A nanobody on a Paenibacillus JAB domain-containing protein

The target was a JAB domain-containing protein from Paenibacillus, possibly one domain of a longer chain.
Target sequence: MLDSTAASTLSLSPQAYASIVSYCQSQLPNEACGLLASSVTSPSSTLSDNVPLAVDVALPIANVHPEPRHAFTFDPQAWINAYYFMMRTNQSLIGYFHSHPTTAPIPSLSDAAGLPQGTDPVMLIVSFAATQPQLSAYRLLSSAQTWFTLTVAITPEAPIK
The binder was a nanobody, a single antibody domain with three variable loops, CDR1 to CDR3.
Starting nanobody sequence: QVQLVESGGGLVQAGGSLRLSCAASGSNLRFYYVGWYRQAPGKQRELVAAIIAFGNIKYADSVKGRFTLSRDNAKNTVYLQMNSLKPEDTAVYYCNVLSESDYWGQGTQVTVSS

Backbone model:
């Protein structure tokens, strides 16, 4: 069901920001991809209403798409390993990232089709179309099938109470 | 808390087919990553197939091309279509969310005769 609460900002810790950009850069000219997680959000929380949009962990996952310059597919075993690692270390899945080696950081129709139904994940896109990496973030509300643009901010995580 | 119940097992001749169902209640399956596992006598439980992000599916090498995992969110059910069954596929089959939980249901027995 659509989560009626929409955060307008995705907060990245400085460490998460650096690791995402560095990894995506290292994979050029291929698309890179991976998971976005929060160590400050309980994984047992109910969906989306109680999950802050703060990311302090990035988990890269190998892109095994046959045409990796233009698309991505998560390596399924690496995805499962990362998902269980996240749970063992008390992290919550916030969303996914991938890179656009040559195009703007705008989601495609295929990006929307590739997201799991019934979830509202964050999609972070890192573009290398310009001379400096550009980051854009979106949230797909699957019940509405609408991308909502998020402001990306590089901030320390809020303290856990 | 989602509750999962397996069904659809039975006795089948080698080369035959079965369709297993994993019906959910208490929550919607759309919020979970779900997998099928199996355990043969004297062996460890192994992952057979799991739905991961973007609708991708991890299959065990021993079942690729023969088994198909699918999800029907309207029916709150995950299916495992098993074709070209072999005696080696004989096991109790379980469905579960991908989690660290130690909870496992009773499973459903699949027996493939030669």
């Amino acid at each position: 069901m659509l989560d009626s609460t929409a955060a307008s900002t995705l907060s990245l810790s400085p460490q998460a920001y650096a690791s995402i950009v560095s990894y995506c850069q290292s994979q050029l000219p291929n698309e890179a991809c991976g998971l976005l997680a929060s160590s400050v959000t309980s994984p047992s929380s109910t969906l989306s209403d109680n999950v802050p949009l703060a990311v302090d962990v990035a988990l890269p996952i190998a892109n095994v798409h046959p045409e990796p310059r233009h698309a991505f597919t998560f390596d399924p075993q690496a995805w499962i390993n990362a998902y269980y690692f996240m749970m063992r270390t008390n992290q919550s899945l916030i969303g996914y990232f991938h890179s656009h080696p040559t195009t703007a950081p705008i989601p495609s129709l295929s990006d929307a089709a590739g997201l799991p139904q019934g979830t509202d994940p964050v999609m972070l896109i890192v573009s290398f179309a310009a001379t400096q990496p550009q980051l854009s973030a979106y949230r797909l509300l699957s019940s509405a099938q609408t991308w909502f643009t998020l402001t990306v901010a590089i901030t320390p995580e809020a303290p856990i109470k | 808390q989602v509750q999962l119940v397996e069904s659809g097992g039975g006795l089948v001749q080698a080369g035959g087919s079965l369709r297993l169902s994993c019906a959910a209640s208490g929550s919607n399956l759309r919020f979970y990553y779900v997998g099928w596992y199996r355990q043969a006598p004297g062996k460890q439980r192994e992952l057979v197939a799991a739905i991961i992000a973007f609708g991708n599916i991890k299959y065990a090498d021993s079942v690729k091309g023969r088994f198909t995992l699918s999800r029907d969110n309207a029916k709150n059910t995950v299916y495992l279509q098993m074709n070209s069954l072999k005696p080696e596929d004989t096991a109790v089959y379980y469905c579960n969310v991908l989690s660290e939980s130690d909870y496992w249901g009773q499973g459903t027995q699949v027996t493939v005769s030669s």

Residues were numbered sequentially along each chain. The starting design sat across a target helix running from Pro76 to Met87 and a nearby loop from Gly114 to Thr119. In CDR1, the binder's Phe31 lay on Gly118, while its Tyr33 packed on Trp79 and Tyr83 and hydrogen-bonded to Tyr96. In CDR2, Ile52, Ala53, Phe54 and Lys58 covered the start of the helix and the phenylalanines just before it. In CDR3, Leu98 rested on Tyr83 and Tyr84, and Glu100 reached Arg88. Every structure here, and every gain, loss or tie, was a computer's estimate, not a laboratory measurement.

1. The first mutant carried Phe54Tyr in CDR2. The old Phe54 sat among the target's Phe72, Phe74, Tyr96, Gly114, Leu115 and Met123, with a backbone-to-backbone hydrogen bond to Gly114. The predicted grip of the Phe54Tyr mutant on the target neither tightened nor loosened, so the starting design stayed the best design so far. Tyr54 kept most of the packing but lost Met123 and the backbone bond. Probably the aromatic ring, common to both residues, did most of the work.

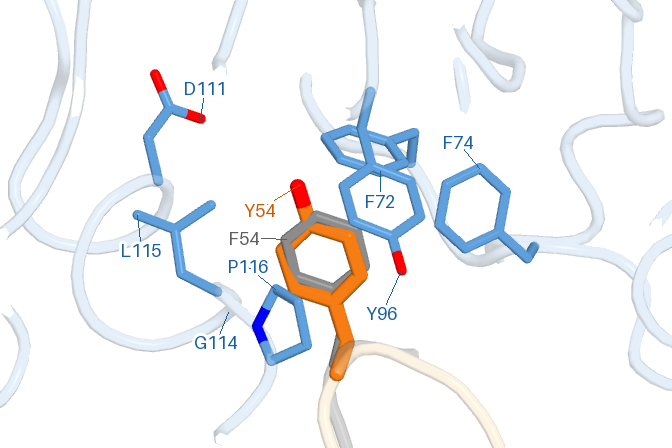
Close-up of Phe54Tyr, with the old side chain in gray, the new one in orange and target residues, including Phe72, Phe74 and Leu115, in blue. In every panel, a dashed line is a polar contact in that particular model; the description keeps to bonds found in a majority of the models.

2. Next came Phe31Leu/Tyr33Arg/Asn56Asp. Phe31 lay on Gly118, Tyr33 held Trp79, Tyr83 and Tyr96, and Asn56 only grazed Thr73 and Phe74. Predicted summary for Phe31Leu/Tyr33Arg/Asn56Asp: a large setback, and the mutant was dropped. The model no longer placed the binder reliably, so there were no new contacts to read. Replacing an aromatic ring with a charged arginine beside Trp79 and Tyr83 may have hurt, but the three substitutions were never separated.

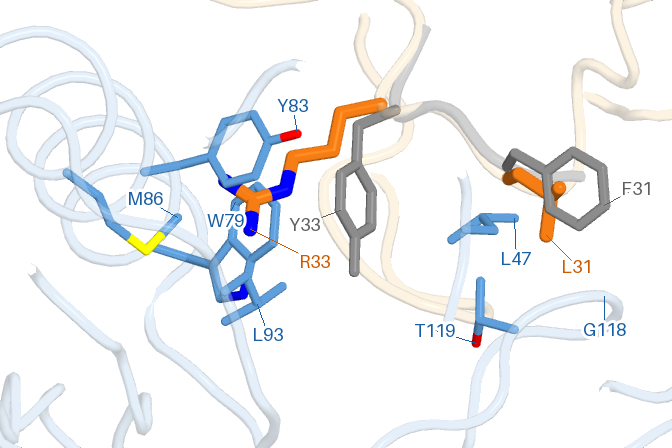
Close-up of Tyr33Arg and Phe31Leu, laid onto the earlier design's pose, with target residues including Trp79, Tyr83 and Gly118.

3. The third mutant had one substitution, Glu100Thr in CDR3, where the glutamate packed against the target's Arg88. The predicted interface score for Glu100Thr against the target was likely better than that of the best design so far, and the mutant took its place. Thr100 packed on Met87 instead. An uncharged side chain plausibly suited that greasy methionine better than glutamate did.

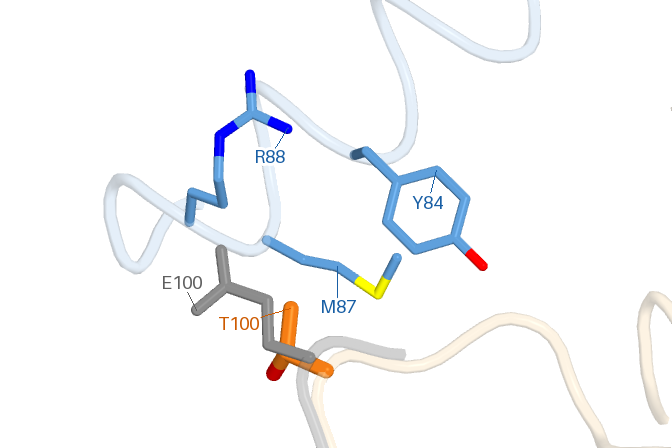
Close-up of Glu100Thr, with target residues Tyr84, Met87 and Arg88.

4. We then looked at Ser99Asn, also in CDR3. Ser99 was a small residue with only glancing contact to Tyr84 and Met87. Predicted call: it strongly reduced binding, and the Glu100Thr design stayed in front. Asn99 actually packed on Met87, so more contact did not mean a better prediction. A likely reason is that a larger, polar amide was a poor match for methionine.

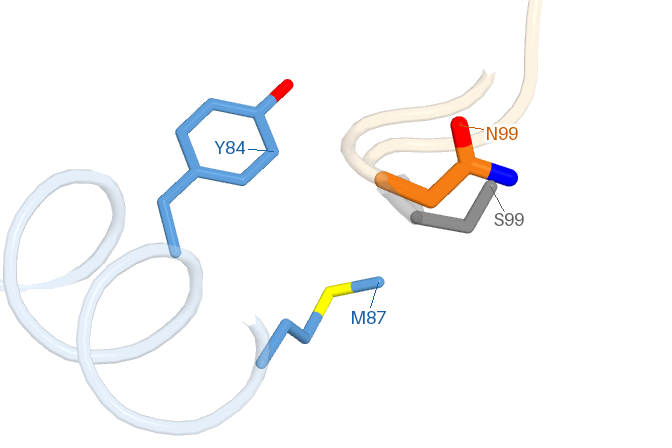
Close-up of Ser99Asn, with target residues Tyr84 and Met87.

5. The fifth mutant combined Phe31Leu/Tyr33Ser/Ser99Phe. Phe31 now touched Gln117 and Gly118, Tyr33 packed on Trp79, Tyr83 and Pro116 and hydrogen-bonded to Tyr96, and Ser99 still made only light contact. The predicted grip of this mutant on the target loosened badly, and it was not kept. Its placement was too uncertain to give contacts. Serine is far too small to replace tyrosine's ring, which may be part of the story, though the trio cannot be untangled.

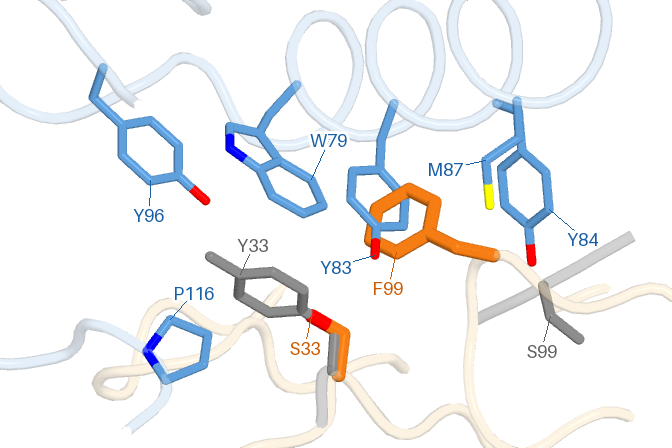
Close-up of Ser99Phe and Tyr33Ser, laid onto the earlier design's pose, with target residues including Trp79, Tyr83 and Met87.

6. Thr100Val returned to the end of CDR3, where Thr100 packed on Met87. Predicted summary for Thr100Val: a plain setback, so threonine stayed. Val100 packed on the same methionine, and the listed contacts did not explain the drop.

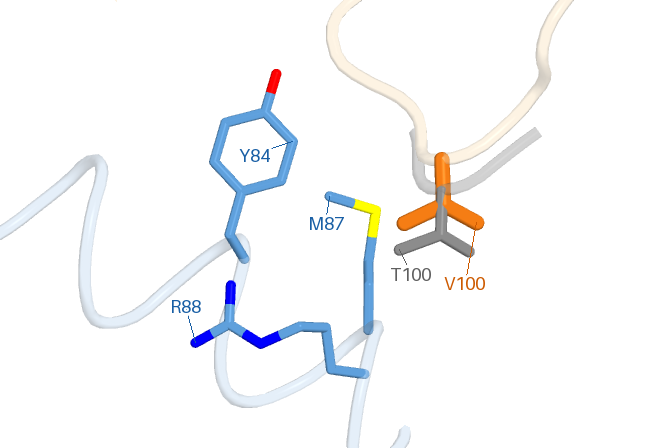
Close-up of Thr100Val, with target residues Tyr84, Met87 and Arg88.

7. Leu98Val trimmed a CDR3 side chain that packed on Tyr83 and Tyr84 of the helix. The predicted interface score for Leu98Val was likely far worse than that of the best design so far, and leucine was retained. The model lost its confident placement of the binder. Valine is also greasy but shorter, so it probably filled the space against those tyrosines less well.

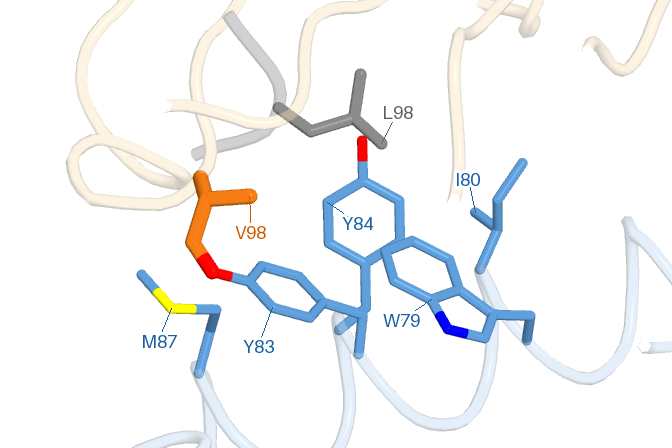
Close-up of Leu98Val, with target residues including Trp79, Tyr83 and Tyr84.

8. The eighth mutant was Phe31Asp/Phe54Tyr/Lys58Trp. Phe31 packed on Gln117 and Gly118, Phe54 sat in its mostly greasy patch, and Lys58 packed on Pro76, Gln77 and Ile80 with a hydrogen bond to Gln77. Predicted call: it enhanced binding, and all three substitutions were carried forward. Asp31 hydrogen-bonded to the backbone of Gly118, Tyr54 to the backbone of Asp111, and Trp58 kept every contact of the lysine. Arg30 of the binder lost its contacts with Gln117. The new polar groups and tryptophan's broad ring may have helped, but no single substitution earned the credit.

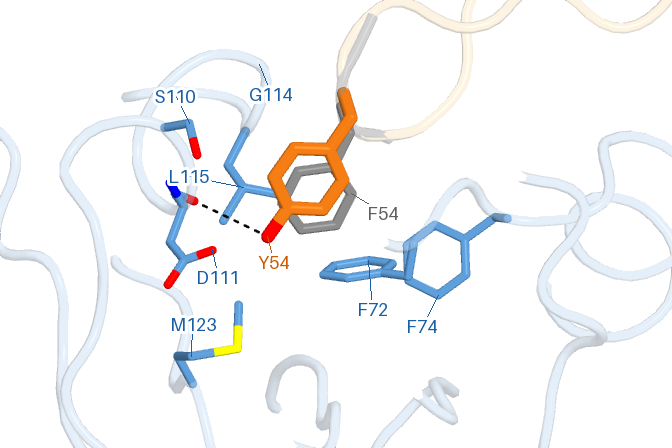
Close-up of Phe54Tyr, with target residues including Phe72, Phe74, Asp111 and Leu115.

9. On that design came Asp31Gln/Ile52Val/Trp58Leu. Asp31 held Gly118, Ile52 packed on Pro76, Trp79 and Ile80, and Trp58 covered Pro76, Gln77 and Ile80 while hydrogen-bonding to Gln77. The predicted grip of this mutant on the target loosened severely, and it was set aside. No dependable placement remained. Valine and leucine both offered less surface than the residues they replaced, a plausible but unseparated cause.

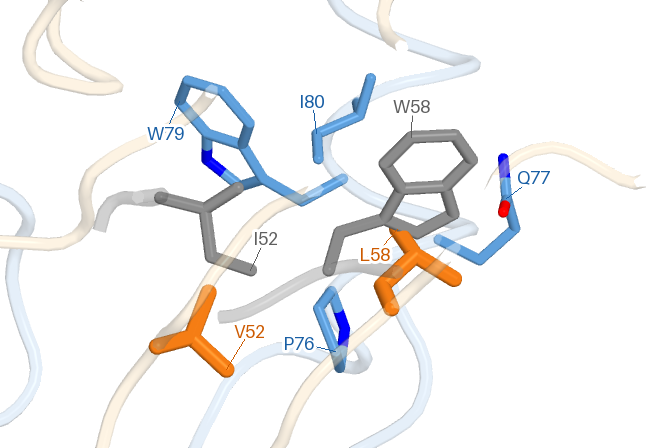
Close-up of Trp58Leu and Ile52Val, with target residues Pro76, Gln77, Trp79 and Ile80.

10. Then came Tyr33Leu/Trp58Met/Ser99Asn. Tyr33 packed on Trp79, Tyr83 and Pro116 and hydrogen-bonded to Tyr96, Trp58 made the contacts just described, and Ser99 brushed Met87. Predicted summary for Tyr33Leu/Trp58Met/Ser99Asn: a large setback, with nothing carried forward. Leu33 kept only Trp79 and Pro116, and Met58 kept its packing but not its hydrogen bond. Asn99 gained hydrogen bonds to Tyr83, yet the total still fell. Leucine and methionine cannot replace the lost side-chain hydrogen bonds, which may have mattered.

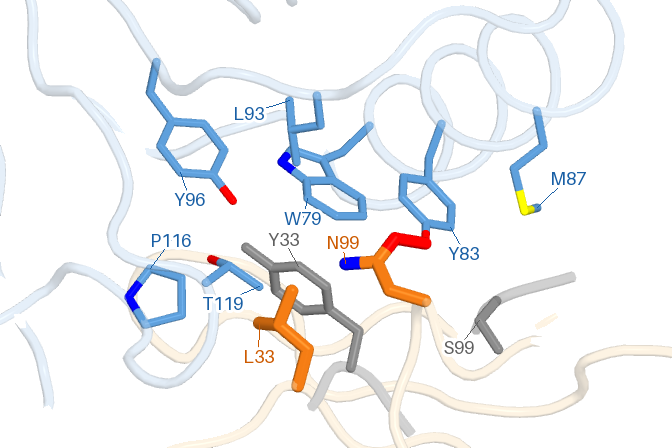
Close-up of Tyr33Leu and Ser99Asn, with target residues including Trp79, Tyr83, Tyr96 and Pro116.

11. The next mutant was Ala53His/Thr100Val. Ala53 packed on Phe74, Trp79 and Tyr96, and Thr100 on Met87. The predicted interface score for Ala53His/Thr100Val was likely better than that of the best design so far, and both substitutions were kept. The binder shifted on the target. His53 hydrogen-bonded to the backbone of Phe74 and packed on Phe74, Pro76, Trp79 and Gly114; Val100 moved to Met86, Gln91 and Ser92; and Tyr32 gained a hydrogen bond to the backbone of Gly118. Tyr33 gave up its bond to Tyr96. Histidine's larger, polar ring could explain part of the gain, but the pair was not split, and Thr100Val alone had done worse in an earlier background.

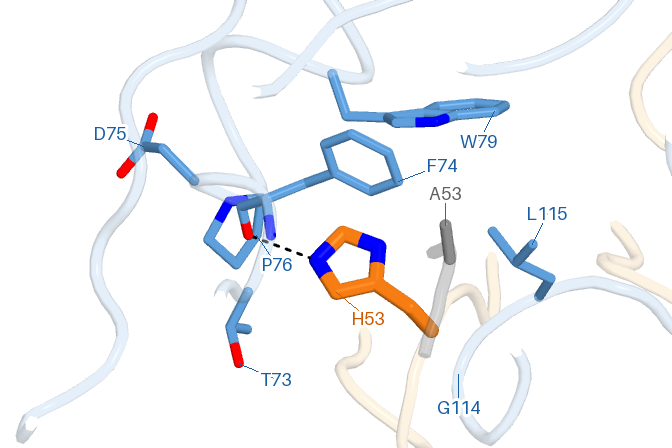
Close-up of Ala53His, with target residues including Phe74, Pro76, Trp79 and Gly114.

12. We looked next at Tyr54Gly/Ser99Lys/Val100Arg. Tyr54 now packed on Thr73, Ala113 and Gly114, the backbone of Ser99 hydrogen-bonded to Tyr83, and Val100 packed on Met86, Gln91 and Ser92. Predicted call: it reduced binding, plainly, and the mutant was passed over. The binder shifted again. Gly54 made no lasting contact, Lys99 bonded to the backbone of the target's Leu47, and Arg100 bonded to the backbone of Ser42 and packed on Val51 and Ser92. Trp58 lost its bond to Gln77. Glycine has no side chain to replace tyrosine's packing, one possible cause among three changes.

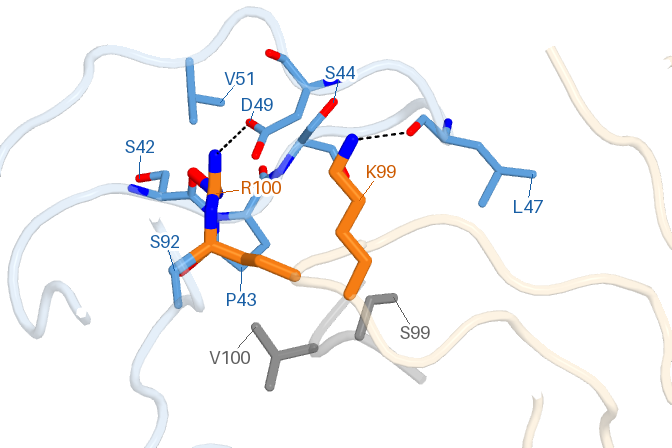
Close-up of Val100Arg and Ser99Lys, with target residues including Ser42, Leu47, Val51 and Ser92.

13. Tyr32Trp/Ala50Leu changed CDR1 and CDR2 together. Tyr32 packed on Gly118 and Thr119 and hydrogen-bonded to the backbone of Gly118, while Ala50 barely met Ile80. The predicted grip of this mutant on the target loosened greatly, and it was not adopted. The model could not place it with confidence. Both substitutions added bulk, which the close fit may not have allowed.

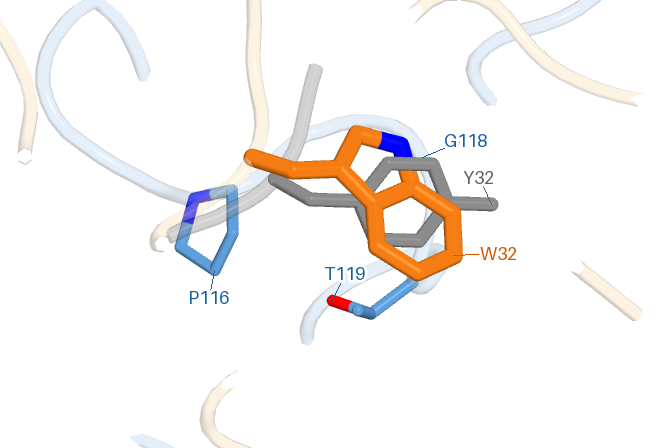
Close-up of Tyr32Trp, laid onto the earlier design's pose, with target residues Pro116, Gly118 and Thr119.

14. Leu98Thr revisited the CDR3 leucine, which now packed on Trp79 and Tyr83. Predicted summary for Leu98Thr: a large setback, and leucine stayed. Confidence in the binder's placement disappeared. Threonine is smaller and more polar, so it probably made a weaker partner for those aromatic rings.

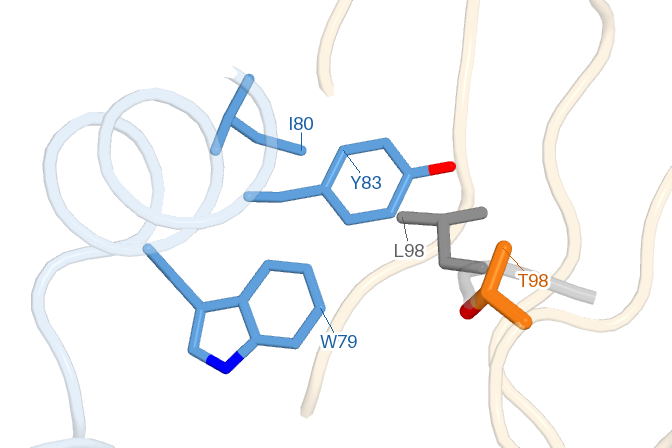
Close-up of Leu98Thr, laid onto the earlier design's pose, with target residues Trp79, Ile80 and Tyr83.

15. Last came Tyr33Thr. Tyr33 packed on Trp79 and Pro116 and hydrogen-bonded to the backbone of Gly114. The predicted interface score for Tyr33Thr was likely far worse than that of the best design so far, which therefore stood. No trustworthy placement survived. Threonine keeps a hydroxyl but has no ring, which suggests that the aromatic surface was needed.

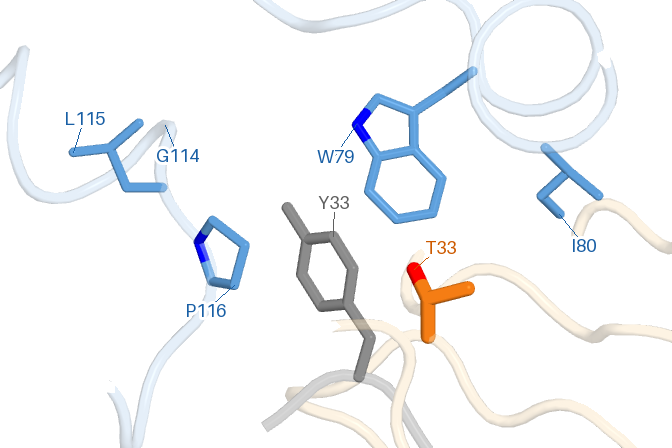
Close-up of Tyr33Thr, with target residues including Trp79, Gly114 and Pro116.

The overall best was the Ala53His/Thr100Val mutant, predicted to be far better than the starting design. It carried Phe31Asp, Ala53His, Phe54Tyr, Lys58Trp and a valine at position 100.
Final nanobody sequence: QVQLVESGGGLVQAGGSLRLSCAASGSNLRDYYVGWYRQAPGKQRELVAAIIHYGNIWYADSVKGRFTLSRDNAKNTVYLQMNSLKPEDTAVYYCNVLSVSDYWGQGTQVTVSS

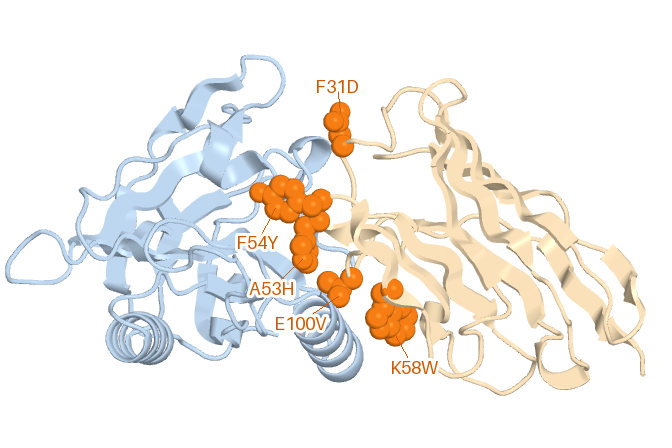
The whole final complex, with the target in pale blue, the binder in pale orange and the side chains that differ from the start as orange spheres.

What did this target want from a binder? The predictions favored an aromatic, hydrogen-bonding Tyr33 against Trp79 and Pro116, and a full-length, greasy Leu98 against Trp79 and Tyr83. Single substitutions supported both. Position 99 favored a small serine: asparagine alone did badly, and phenylalanine and lysine appeared only in losing combinations. Around the start of the helix, Ile52, His53 and Trp58 formed a broad, mostly greasy cover with some hydrogen bonding, though their separate shares were never isolated. Position 54 accepted either phenylalanine or tyrosine, and glycine there came only in a losing mutant. At the 114 to 119 loop, Asp31 and Tyr32 supplied hydrogen bonds, again without isolated proof. Position 100 depended on its surroundings: threonine beat glutamate, while valine lost alone and then featured in the best design. The predictions advised against shrinking Tyr33 or Leu98, enlarging Ser99, or judging a substitution by its number of contacts alone.